Side-chain replacements in a nanobody against a BlaI/MecI/CopY regulator

The target is a BlaI/MecI/CopY family transcriptional regulator from unclassified Candidatus Bathyarchaeota, possibly a single domain of it.

Target sequence: MSTSIQTLTQTKVKVLQPSEPTGRKEEYPTLSLPPNASCPDVIVELLKTDWGRKAPRTLNEIMEAMKLNALHYPKGTVSGRLADMTKKGVLRRIQTERGYGYILIKP

Starting nanobody, numbered sequentially along the chain: EVQLVESGGGQVETGGSLRLSCQASGSISTIDAVAWFRQRPGKEREFVATIFSEDGVTTYGSSVKGRFTISRDNAKSTVYLQMNSLKPEDTAVYYCYASLKKGWSWGQGTQVTVSS

Co-folded model of the target and the binder:
């Protein structure tokens, strides 16, 4: 029962999602950062934007936002920074259908 | 498993207020965070607010910050979304969402319509 209801609810939510996926049609942010910005600084700047505040952002979304801003870090580096920043309380995360979504914490 | 039931949706005029409720049942001790999402007509689902179970920390989407407040009543296993200064662009189906230790759960949604 609960699994069927959850599946139907998630299917209904997925069907109610617009035909536009969360990719480039969401207008990823444009960052103005020095070329030597650290990975944690980039993550903070991304998650400060309206884009970062419209949804908890997954590792894949953060990586795509970095790529579109010509910022390139190995996936393991970004993943490790997200985990470390979450442990330190700079970020929080919630589980989403696409994996963990990260949120910058504001008092 | 966790079940979420939203209530409190309806029609309200611009500038008005409305309070949504999300009552949780089942394995509620597994809930790490409760959030509200909304889907406006023709738009993809967007984040509204989250409250974390462990310490009650809250966070808000940019479009609602300063107008909406998420809160909880642990005795009733209920999370609230107080919506003030409502605008027509707040018209949406509002969904309660629970992030669990393992997995997640969605409510069925409640319609909020803000008229001019």
């Amino acid at each position: 029962m609960s699994t069927s209801i959850q599946t139907l609810t998630q299917t209904k939510v997925k069907v109610l999602q617009p035909s536009e996926p969360t990719g480039r049609k969401e207008e990823y942010p444009t960052l103005s950062l020095p070329p030597n910005a650290s990975c944690p600084d980039v993550i903070v700047e991304l998650l400060k934007t309206d884009w970062g505040r419209k949804a908890p952002r997954t590792l894949n979304e953060i990586m795509e936002a970095m790529k579109l801003n010509a910022l390139h870090y190995p996936k393991g580096t970004v993943s490790g920074r997200l985990a470390d920043m979450t442990k330190k309380g700079v970020l929080r995360r919630i589980q989403t259908e696409r994996g963990y979504g990260y949120i910058l914490i504001k008092p | 498993e966790v079940q979420l039931v939203e209530s409190g949706g309806g029609q309200v005029e611009t500038g008005g207020s409305l309070r949504l409720s999300c009552q949780a049942s089942g394995s509620i001790s597994t809930i790490d965070a409760v959030a509200w999402f909304r889907q406006r007509p023709g738009k993809e689902r967007e984040f509204v607010a989250t409250i974390f179970s462990e310490d009650g920390v809250t966070t808000y989407g940019s479009s609602v910050k300063g107008r909406f407040t998420i809160s909880r009543d642990n005795a009733k296993s209920t999370v609230y979304l107080q919506m003030n200064s409502l605008k027509p662009e707040d018209t949406a189906v509002y969904y309660c969402y629970a992030s669990l230790k393992k997995g997640w759960s969605w409510g069925q949604g409640t319609q909020v319509t803000v008229s001019s």

Every structure and binding outcome here is computed rather than measured.

Problem. Does the binder's Val34→Ile replacement, in CDR1, represent a predicted improvement in binding?

Solution. Yes, an improvement. Neither valine nor isoleucine makes steady contact with the target, so the contacts do not explain it. The pose shifts, and the extra methyl group may act indirectly, through packing inside the nanobody. This mutant becomes the running best.

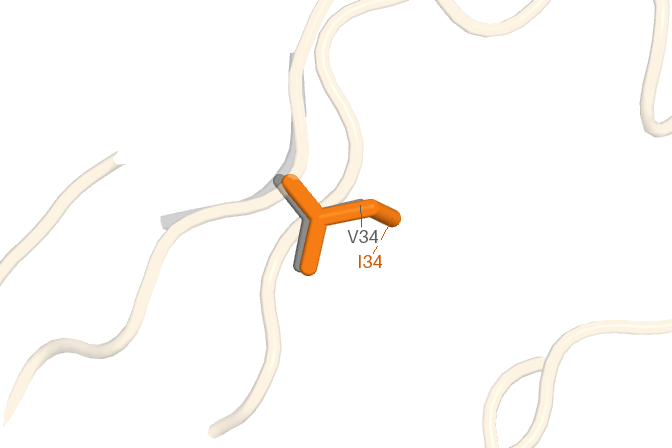
Val34→Ile, with no target residue near enough to draw; close-ups show the old side chain in gray, the new in orange and target residues in blue. Here and below, any dashes link polar atoms that lie close in one sampled model; the discussion ignores those that don't recur across predictions.

Problem. Is Gly103→Arg, in the binder's CDR3, a predicted upgrade over the running best?

Solution. Yes, it's an upgrade. Arginine, like glycine, only grazes the target's Gln95. Its neighbours gain more: the binder's Lys102 forms a backbone hydrogen bond to Gln95, and Trp104 now leans against that same residue. The benefit may therefore come from how the loop settles. Arg103 is carried forward.

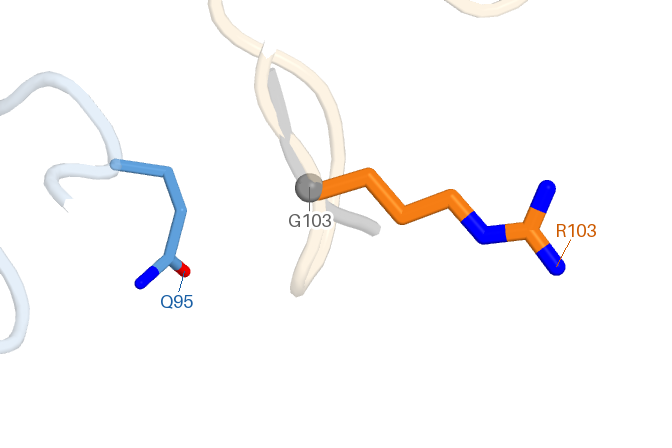
Gly103→Arg beside the target's Gln95.

Problem. Does Val57→Ala, in the binder's CDR2, weaken the modelled interaction?

Solution. Yes, it weakens it. Valine rests against the target's Arg92 and Ile105, whereas alanine loses Ile105 and hardly reaches Arg92. A lone methyl group is probably too short to cover this patch. Val57 stays.

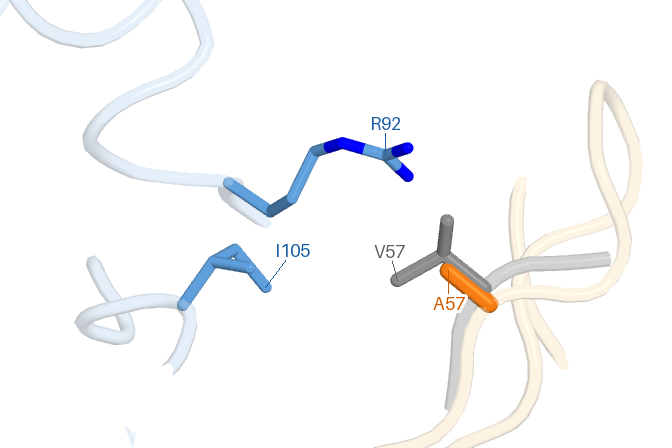
Val57→Ala with the target's Arg92 and Ile105.

Problem. Is Trp104→Lys, in the binder's CDR3, expected to enhance or reduce affinity?

Solution. It is expected to reduce it sharply. Tryptophan lies across the target's Gln95, Thr96 and Glu97, where a strand runs into a loop. Lysine keeps Gln95 and Glu97 but loses Thr96. The pose shifts, the binder's Tyr97 leaves the target's Ile94, and Lys102 loses its backbone hydrogen bond to Gln95. A positive charge near Glu97 apparently cannot substitute for a broad, rigid ring. Trp104 stays.

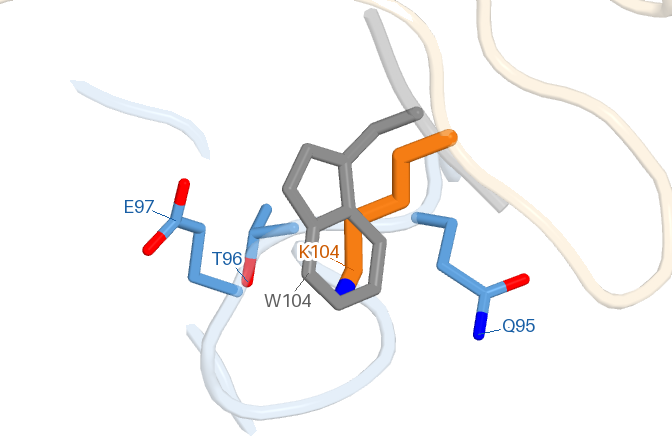
Trp104→Lys with the target's Gln95, Thr96 and Glu97.

Problem. Does Thr59→Met, in the binder's CDR2, damage predicted binding?

Solution. It does; binding suffers in the model. Threonine sits against the target's Ile103 and Ile105, while methionine trades Ile105 for Arg53. As the pose shifts, the binder's Trp106 gains a hydrogen bond to the target's Glu97. However, Phe37 comes away from the target's Pro56, Val57 leaves Arg92, and Phe47 loses its backbone hydrogen bond with Lys54. The longer side chain seems to lever the binder out of place. Thr59 stays.

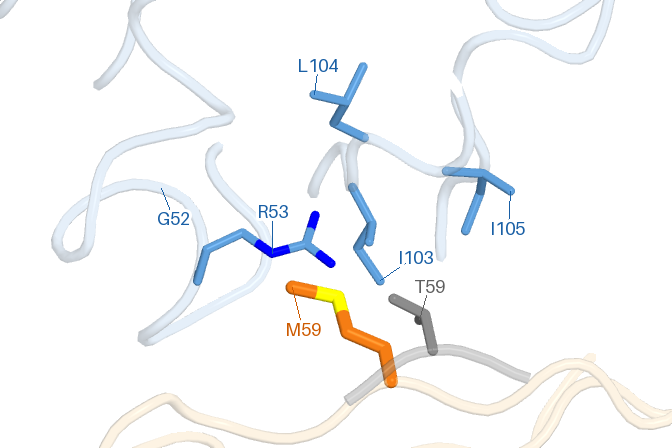
Thr59→Met near the target's Arg53, Ile103 and Ile105.

Problem. Does Phe52→Glu, in the binder's CDR2, represent a predicted improvement?

Solution. No, a large regression. Phenylalanine presses against Arg92 and Ile94 on a target strand; with glutamate, no reliable binding arrangement emerges. A carboxylate could in principle pair with arginine, but losing the ring that covers both residues probably matters more. Phe52 stays.

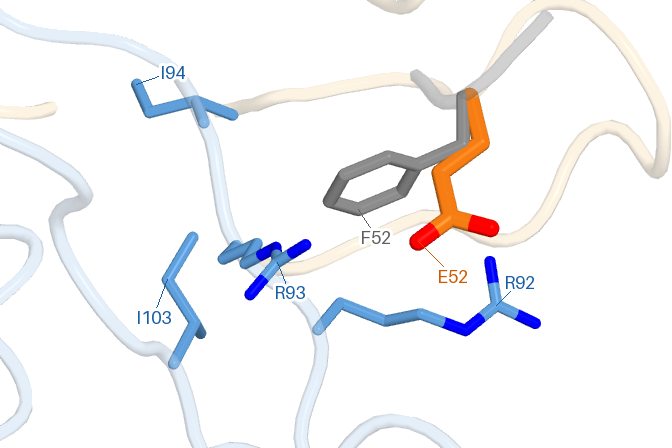
Phe52→Glu laid onto the earlier design's pose, with the target's Arg92, Arg93, Ile94 and Ile103.

Problem. Is Thr50→Lys, in the binder's CDR2, a predicted upgrade over the running best?

Solution. No, it's a steep downgrade. Threonine just brushes the target's Ile94 and Ile103. The lysine mutant adopts a different pose, in which residue 50 only skims the target's Thr30 and Leu68. The likely cause is the cost of burying a long, charged side chain against isoleucines. The replacement is dropped.

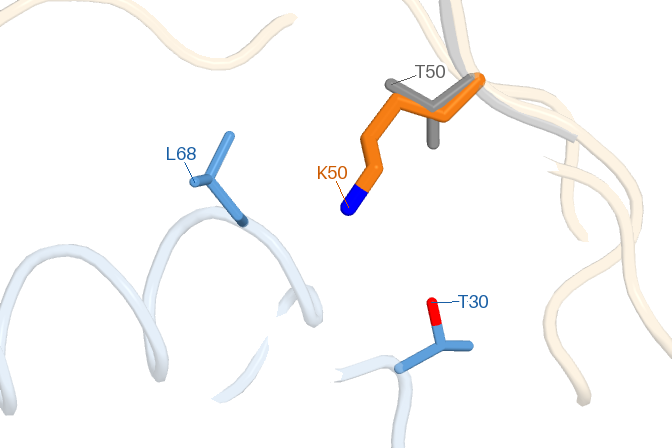
Thr50→Lys with the target's Thr30 and Leu68, the old binder laid onto the new pose.

Problem. Does Phe52→Val in the binder weaken the modelled interaction?

Solution. Yes, it weakens it severely, and the binder can no longer be placed with confidence. Valine is hydrophobic but short, and presumably cannot span the target's Arg92 and Ile94 as the ring does. Phe52 is kept.

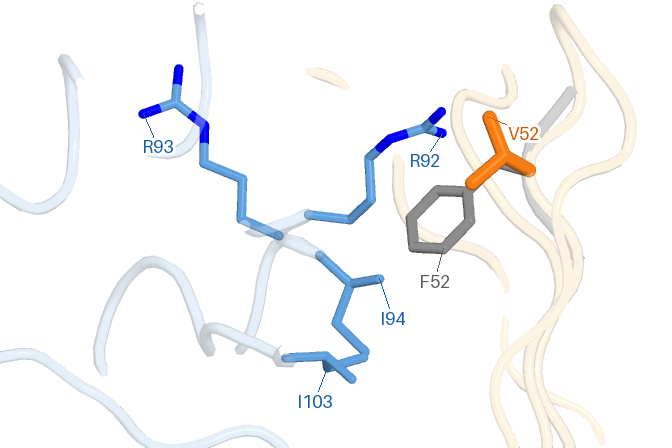
Phe52→Val laid onto the earlier design's pose, with the target's Arg92, Arg93, Ile94 and Ile103.

Problem. Is Thr50→Ile in the binder expected to enhance or reduce affinity?

Solution. It is expected to enhance it greatly. Where threonine hardly meets the target's Ile94 and Ile103, isoleucine nestles against both. It keeps threonine's branched shape but swaps the hydroxyl for a larger hydrocarbon group, plausibly filling a greasy gap that lysine suits badly. The gain comes even though the binder's Phe47 loses contact with the target's Pro56, and Thr59 with Ile103. This mutant becomes the running best.

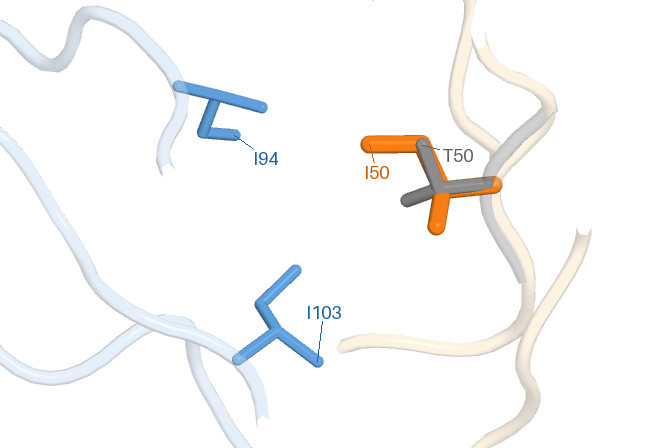
Thr50→Ile with the target's Ile94 and Ile103, the old binder laid onto the new pose.

Problem. Does Phe52→Leu in the binder damage predicted binding?

Solution. It does; binding suffers badly in the model, and the pose becomes uncertain. Leucine comes closer to phenylalanine's size than valine does, and is similarly greasy, but it has no flat face. This suggests that the target's Arg92 and Ile94 call for the ring's shape as well as its hydrophobicity. Phe52 remains.

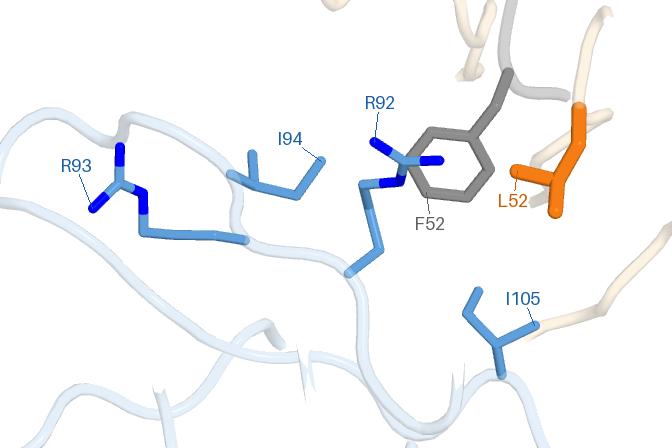
Phe52→Leu with the target's Arg92, Arg93, Ile94 and Ile105.

Problem. Does the binder's Arg103→Gly replacement, in CDR3, represent a predicted improvement?

Solution. No; binding is modelled as neither better nor worse. Either residue only grazes the target's Gln95. The binder's Lys101 gains a backbone hydrogen bond to Gln95 while Trp104 loses its contact there, and these changes may offset each other. With Ile50 present, arginine's earlier advantage is no longer apparent. The running best keeps Arg103.

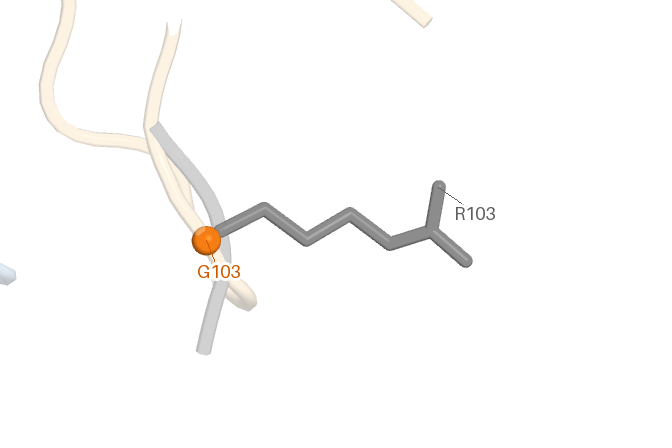
Arg103→Gly, the old binder laid onto the new pose, with no target residue near enough to draw.

Problem. Is Ser99→Asn, in the binder's CDR3, a predicted upgrade over the running best?

Solution. No, it's a major downgrade. Both residues lie against the target's Ile94 and hydrogen-bond to the backbone of Gln95, so the local contacts do not explain it. But the pose shifts, and the binder's Ile50 comes off Ile94. The bulkier amide may keep its hydrogen bond only by displacing the hydrophobic packing nearby. Ser99 stays.

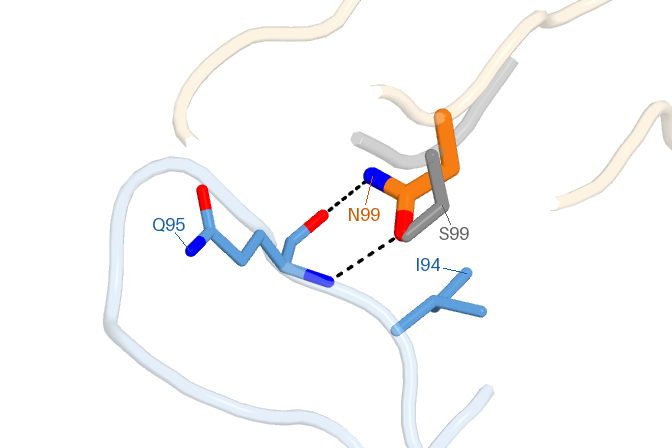
Ser99→Asn with the target's Ile94 and Gln95.

Problem. Does Asp55→Val, in the binder's CDR2, weaken the modelled interaction?

Solution. Yes, it weakens it drastically. Aspartate forms a salt bridge with the target's Arg92. Valine has no charge to offer, and the mutant finds no dependable pose, which suggests that the ion pair helps anchor this loop. Asp55 stays.

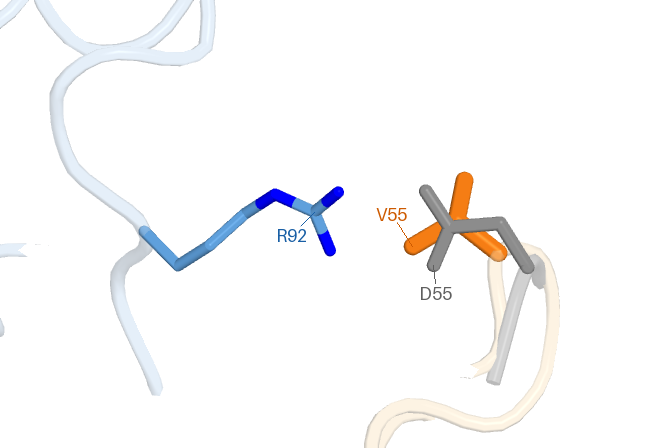
Asp55→Val laid onto the earlier design's pose, with the target's Arg92.

Problem. Is Asp55→Ser in the binder expected to enhance or reduce affinity?

Solution. It is expected to reduce it greatly, and again no trustworthy arrangement emerges. Serine is small and polar, but cannot form a salt bridge with the target's Arg92. Since greasy and polar neutral residues fare alike, the negative charge is probably what counts. Asp55 is kept.

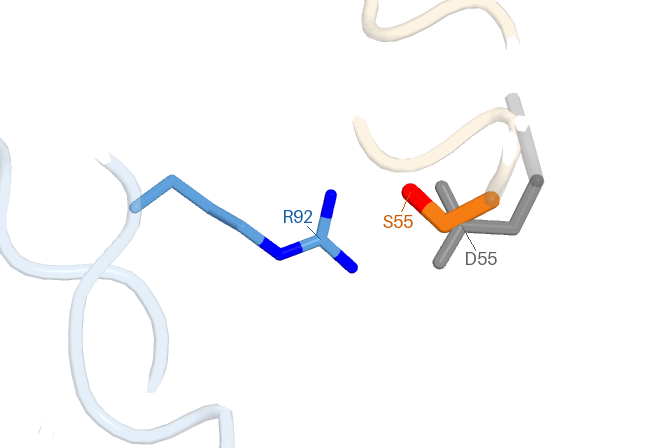
Asp55→Ser laid onto the earlier design's pose, with the target's Arg92.

Problem. Does Arg103→Tyr in the binder damage predicted binding?

Solution. It doesn't; binding is stable in the model. Tyrosine, like arginine, makes only glancing contact with the target's Gln95. Tiny, charged and aromatic residues all perform similarly in this background, suggesting that the side chain contributes little directly. Arg103 remains.

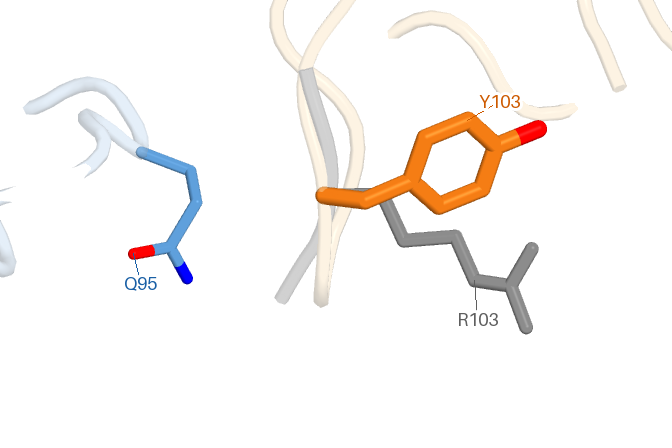
Arg103→Tyr beside the target's Gln95.

Problem. Does Phe52→Arg in the binder represent a predicted improvement?

Solution. No, a severe regression, with no convincing placement of the binder. Arginine gives up the ring that covers the target's Arg92 and Ile94, and may also be repelled by Arg92. Since glutamate, valine and leucine fare just as poorly, the missing ring is the simplest shared explanation. Phe52 stays.

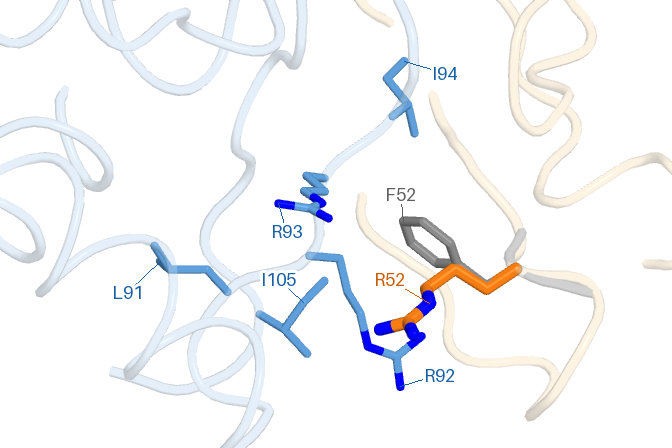
Phe52→Arg laid onto the earlier design's pose, with target residues including Arg92, Ile94 and Ile105.

The best design overall carries Val34→Ile, Thr50→Ile and Gly103→Arg. Its predicted binding is far better than that of the starting nanobody, and its interface is modelled with confidence.

Final nanobody: EVQLVESGGGQVETGGSLRLSCQASGSISTIDAIAWFRQRPGKEREFVAIIFSEDGVTTYGSSVKGRFTISRDNAKSTVYLQMNSLKPEDTAVYYCYASLKKRWSWGQGTQVTVSS

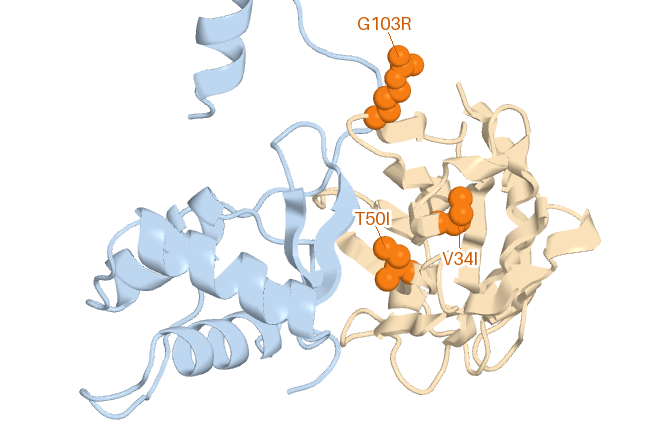
The whole final complex, with the target in pale blue, the binder in pale orange and the side chains that differ from the start as orange spheres.

What does this target want from a binder? The predictions favor close, nonpolar coverage of its strand residues Arg92, Ile94 and Ile103 and the nearby Ile105. CDR2 supplies this with a branched hydrophobic residue at 50, phenylalanine's ring at 52 and valine's reach at 57, together with a negative charge at 55 to pair with the target's Arg92. A compact threonine is favored at binder position 59; in the final model it touches the target's Ile105 and hydrogen-bonds to Arg53. Close by, the framework's Phe47, Tyr60 and Ser62 hydrogen-bond to the target's helical Lys54, Arg53 and Asp50, respectively, though these binder positions remain untested.

In CDR3, the predictions favor a small hydrogen-bonding residue at 99, which joins Tyr97 in contacting the target's Ile94 and the Gln95 backbone, and a broad tryptophan at 104 across the target's Gln95 to Glu97. Binder position 103 is tolerant once Ile50 is present, and Ile34 appears to help indirectly. The changes to avoid in the binder, by these predictions, are burying a charge at 50, giving up the rings at 52 or 104, neutralizing 55, shrinking 57, and adding bulk at 59 or 99.